We start with a 75-residue minibinder that lies along a strand of its target, acyl-CoA thioester hydrolase.

Starting design: NPNLTPEERAEIARLEAMAESADPEQSAEMIRLAGELAERLGDRMFVNVRVEDGVAVVTLVDRELLRQLREYLRQ

Target: MFEHATKIRVRYGETDQMGYMYYGNYAEFYEVGRVEMLRSLGLTYSGMEESGIKMPVLELHCKYLKPALYDEEITVNVIMDKMPGIRIHFRYELFNEKQELINTGETLLVFINMKTNRPCLPSQEFLDKLKPFFE

The two are predicted to dock like this:
């Protein structure tokens, strides 16, 4: 199992007139979290795409327990429970400053060969960097 | 959005029907959520919004990518 936490402050433009973060912005917080998780291993979306592999989102699940509020610092905890194959799965747990769970989510992504536009495995480097966490 | 699939249109209609049977404030949030997600996600996305135990739950699926994956796995 691999976990990584990132902190993100909710900006004015991310909230509605009541100060509540728009529901669509939680998916953006998830993306920041998983990008930072991969970056902690020296893996980047830009580097993967330069090597000819992209990782589009196939499915997104989001559960809205409590609103995120303007100017709160939200902890985005990202969890990988299993090694990726053609697909990569992330779970998300979002906590407010009071450490209350405010949101949970999941994304399933697919590795795509950019030349053929067909599903593929991630690079051996990608797999090797993750392998120590999933014995 | 005029490019929505029949299934996506059916989901929006189902959300609207749920809004008629629910608390007005919660119904307004569900409609706003459905509209916001439809605008941000484009024409290919399947969107499901539901309430489970008083909590809003959203599922989104890229139908074109799902089709590509299913085609790949059959080979």

The binder's second strand makes backbone hydrogen bonds with target L58, L60, C62 and Y64, while its third helix covers a largely nonpolar patch including target L58, V110 and P119. All structures and outcomes here are computed predictions, not measurements. Each candidate carries one binder substitution and is compared with the reference, the best design so far.

Q: A17, in the first helix, has no steady target contact. Would A to K at position 17 make the binder better?

A: Probably, yes, by a large margin. The pose shifts: K17 rests against target Y23 and binder E20 reaches target P67, although binder A56 stops packing against target Y64. Lysine's long chain plausibly reaches a ring that alanine cannot. This becomes the reference.

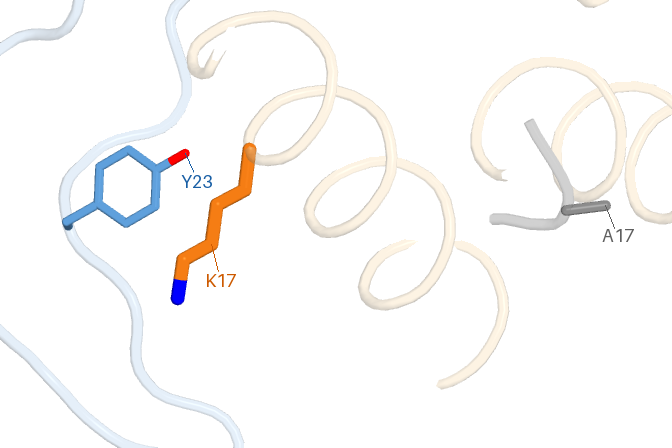
A to K at position 17 near target Y23, with the old side chain gray, the new one orange and target residues blue. The close-ups each come from a single predicted structure, whose polar contacts are dashed; the text goes by what most predictions agree on, which may be fewer bonds.

Q: V57, in the second strand, touches target K63. With V to F at position 57, is predicted binding tightened or loosened?

A: Seemingly neither. F57 touches the same lysine, so the larger ring apparently adds little. Valine stays.

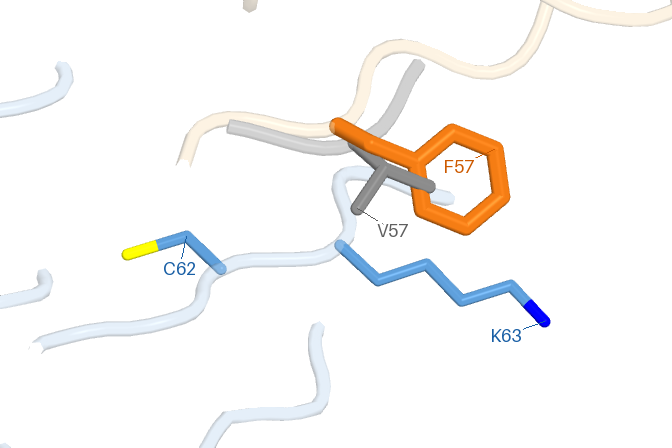
V to F at position 57, with target C62 and K63.

Q: E20, in the first helix, touches target Y23, Y26 and P67 and hydrogen-bonds to Y26 and the A68 backbone. Does E to Q at position 20 weaken or strengthen the modelled grip?

A: Neither; it is essentially unchanged. Q20 lies against target Y26, Y64 and P67 without those hydrogen bonds, suggesting that they bring little net benefit. The reference stands.

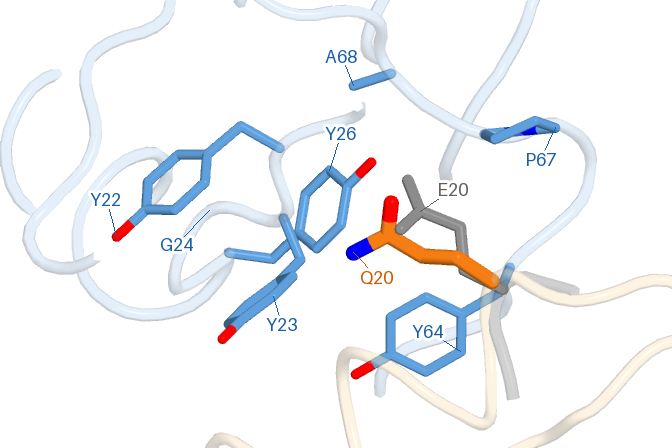
E to Q at position 20, with target Y23, Y26, Y64 and P67.

Q: T59, in the second strand, packs against target H61 and hydrogen-bonds to it. Would T to D at position 59 make the binder better?

A: Probably not; it looks far worse. D59 keeps both interactions, but the pose shifts, bringing binder E29 and L33 onto target Y23 and taking binder E20 off target P67. Aspartate's poor fit to strands may be responsible.

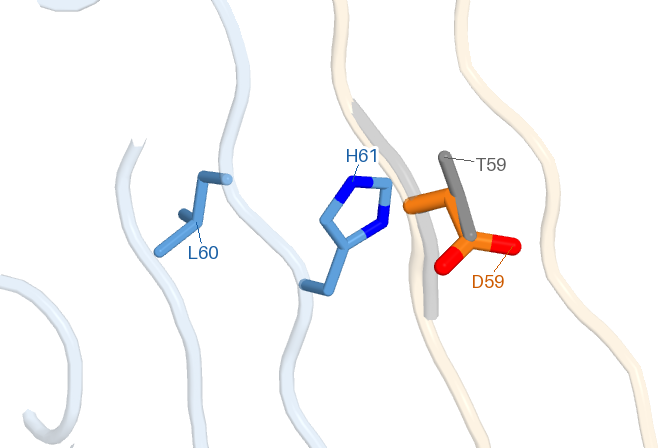
T to D at position 59, with target L60 and H61.

Q: V55, in the second strand, sits against target K63 and L65. With V to R at position 55, is predicted binding tightened or loosened?

A: Loosened, by the look of it. R55 keeps only the contact with target L65, while target K63 forms a salt bridge with binder E52. A positive side chain may be unwelcome beside that lysine.

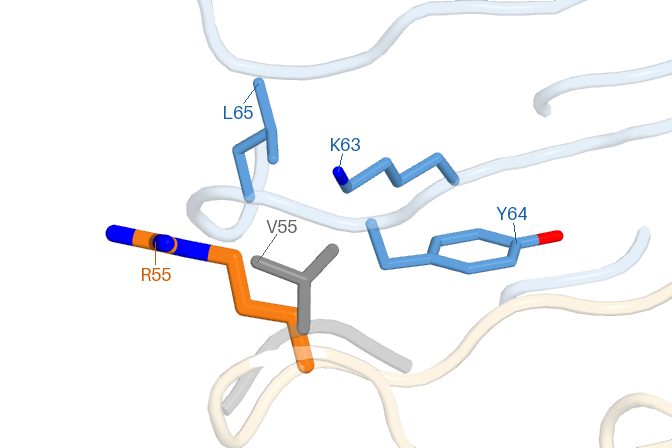
V to R at position 55, with target K63, Y64 and L65.

Q: Return to E20, with its hydrogen bonds to target Y26 and A68. Does E to M at position 20 weaken or strengthen the computed grip?

A: It weakens it. M20 touches target Y23 and Y64 but leaves Y26, P67 and A68. Glutamine retains two of those three neighbours, which may explain why it fares better.

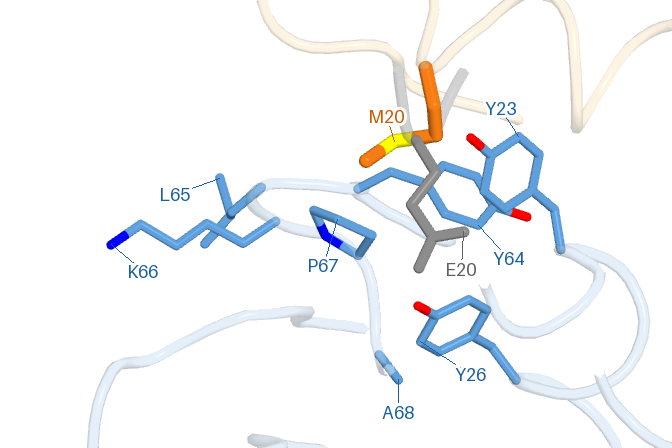
E to M at position 20, with target Y23, Y26, Y64 and P67.

Q: L69, in the third helix, nestles against target R87, V110 and P119. Would L to V at position 69 make the binder better?

A: Probably not; it looks unchanged. V69 reaches only target V110, so a smaller nonpolar side chain seems sufficient. Leucine stays.

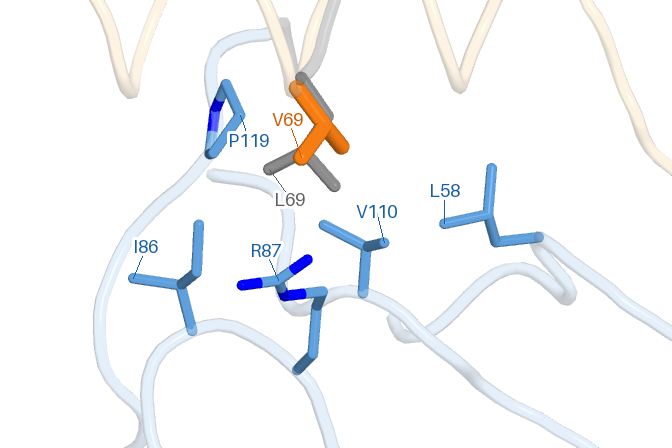
L to V at position 69, with target R87, V110 and P119.

Q: Y72, further along that helix, leans on target I86 and P119. With Y to R at position 72, is predicted binding tightened or loosened?

A: Greatly loosened, by the look of it. The binder cannot be placed reliably, so there are no new contacts to read. Flexible, charged arginine probably replaces a ring poorly on this nonpolar surface.

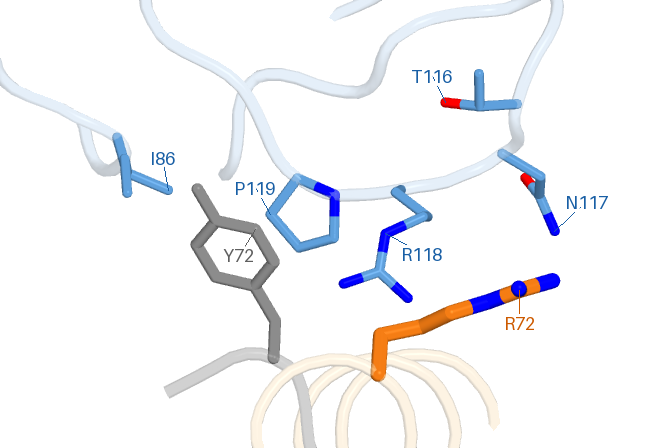
Y to R at position 72, overlaid on the earlier pose, with target I86, R118 and P119.

Q: E16, in the first helix, touches target Y64. Does E to W at position 16 weaken or strengthen the modelled grip?

A: It weakens it. W16 meets target Y23 and L60 instead of Y64, and binder E20 loses target P67. The indole may be too bulky to sit where glutamate does.

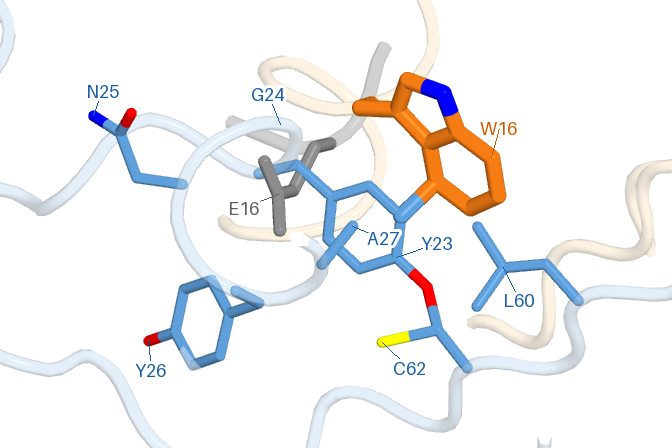
E to W at position 16, with target Y23 and L60.

Q: Consider L69 again, against target R87, V110 and P119. Would L to P at position 69 make the binder better?

A: Probably not; it looks far worse, and no dependable pose emerges. Since valine is tolerated, the likely trouble is the backbone: proline lacks an amide hydrogen and tends to break helices.

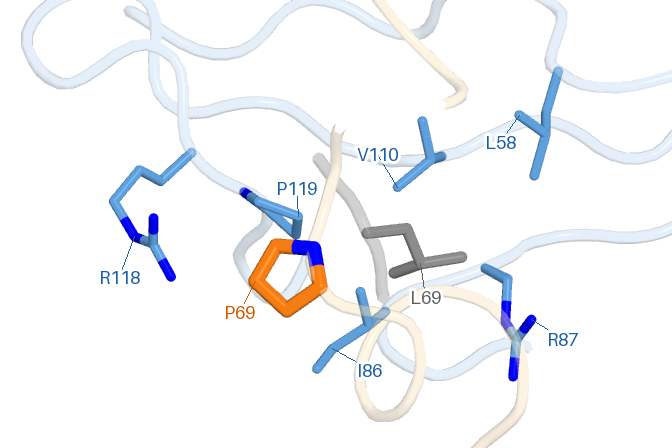
L to P at position 69, with target R87, V110 and P119.

Q: P6, early in the first helix, makes no lasting target contact. With P to T at position 6, is predicted binding tightened or loosened?

A: Seemingly neither. T6 finds no steady partner either, as expected for a position outside the interface. Proline stays.

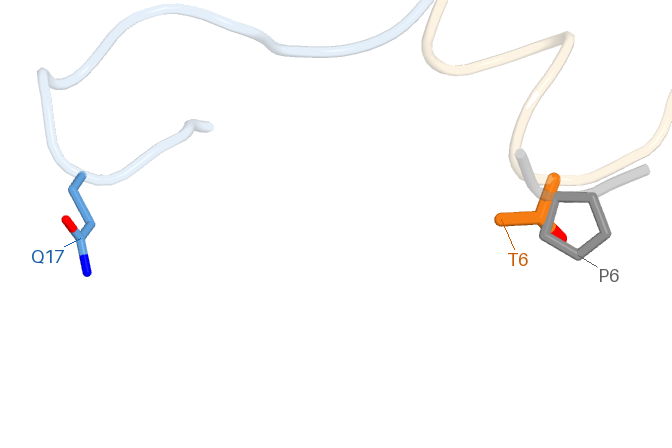
P to T at position 6, with target Q17.

Q: E16 still rests against target Y64. Does E to V at position 16 weaken or strengthen the computed grip?

A: It strengthens it. V16 keeps target Y64 and adds Y23. Binder N1 gains packing with target A27 and hydrogen bonds to target E28 and E31, while binder E20 leaves target P67. Unlike tryptophan, compact valine seems to fit against both tyrosines. The new reference carries V16 and K17.

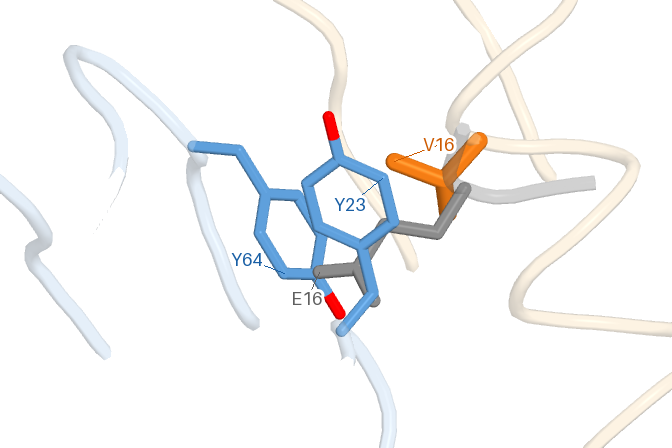
E to V at position 16, with target Y23 and Y64.

Q: V58, in the second strand, pairs with the backbone of target C62 and touches target Y64. Would V to R at position 58 make the binder better?

A: Probably not; it looks worse. The backbone bond survives, but a hydrogen bond replaces the packing against target Y64, and binder N1 and P2 lose contacts. Nonpolar cover apparently serves this ring better.

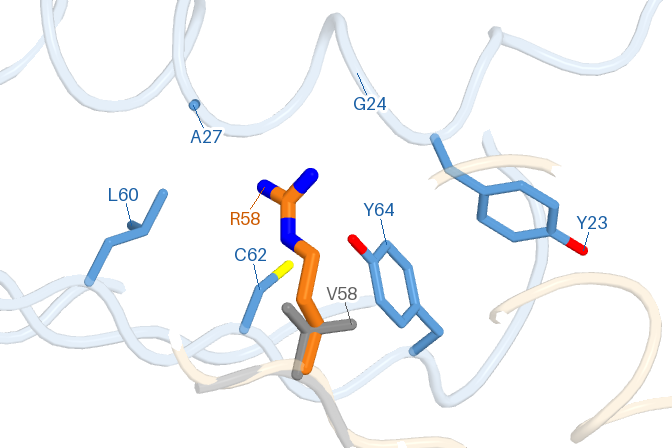
V to R at position 58, with target C62 and Y64.

Q: Binder L60, in the same strand, meets target L60 through packing and a backbone hydrogen bond. With L to K at position 60, is predicted binding tightened or loosened?

A: Greatly loosened, it appears, with no trustworthy placement of the binder. Burying a charge against leucine in the middle of the paired strands is probably costly.

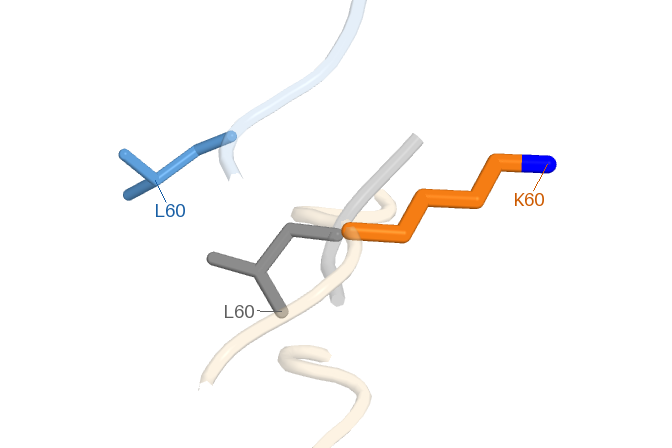
L to K at binder position 60, with target L60.

Q: In the current reference, E20 touches target Y23 and hydrogen-bonds to it. Does E to A at position 20 weaken or strengthen the modelled grip?

A: It strengthens it. A20 only grazes target Y23, but binder K17 gains a salt bridge with target D16, and binder A56 packs against target Y64 again. Glutamine and methionine also remove the charge without helping, so small size may matter, although they are tested on an earlier reference. A20 is carried forward.

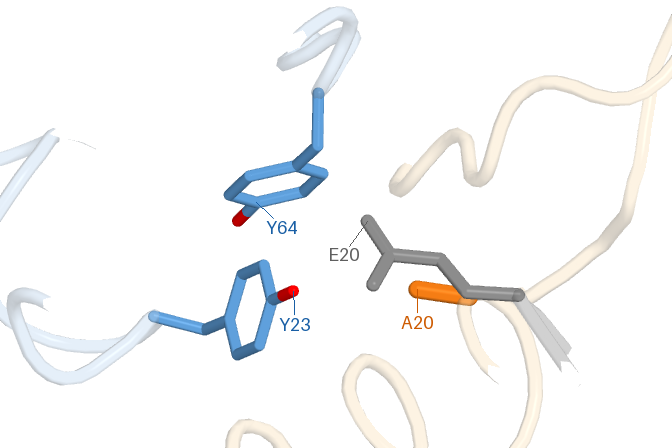
E to A at position 20, with target Y23 and Y64.

Q: V55 now touches target K63, Y64 and L65. Would V to T at position 55 make the binder better?

A: Probably not; it looks worse. T55 keeps all three neighbours, so the local contacts do not explain the result. A hydroxyl may suit this spot less than a methyl group. Elsewhere, binder N1 loses its hydrogen bond to target E31, and binder P2 leaves target V57.

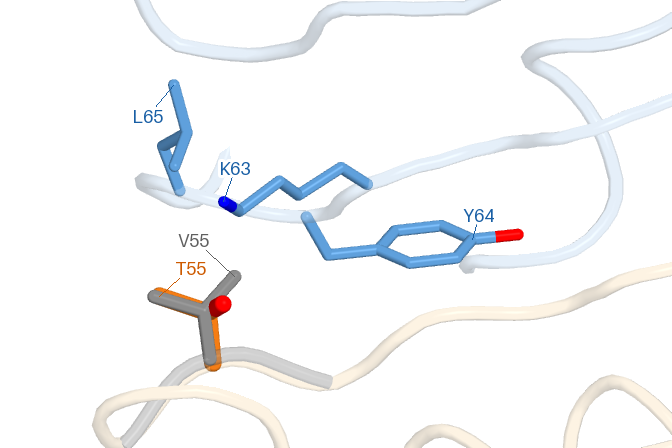
V to T at position 55, with target K63, Y64 and L65.

The best design overall combines V16, K17 and A20, and is predicted to be far better than the start.

Final design: NPNLTPEERAEIARLVKMAASADPEQSAEMIRLAGELAERLGDRMFVNVRVEDGVAVVTLVDRELLRQLREYLRQ

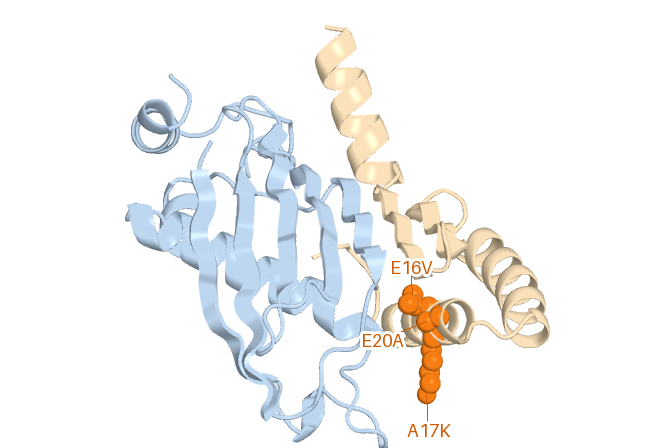
The final complex, with the target pale blue, the binder pale orange and side chains that differ from the start as orange spheres.

What, then, does this target want? The predictions favor a binder strand paired along target L58 to Y64, with nonpolar V55, V58 and L60 and strand-friendly T59. They favor an intact third helix, with binder L65 and L66 against target L58, leucine or valine at position 69, and tyrosine at 72 over target I86 and P119. In the first helix, they favor a compact nonpolar residue at 16 against target Y23 and Y64, lysine at 17 reaching target Y23 and D16, and, alongside these, alanine at 20.

The choices they disfavor in the binder are arginine at 55, 58 or 72, lysine at 60, aspartate at 59, threonine at 55, tryptophan at 16, methionine at 20 and proline at 69.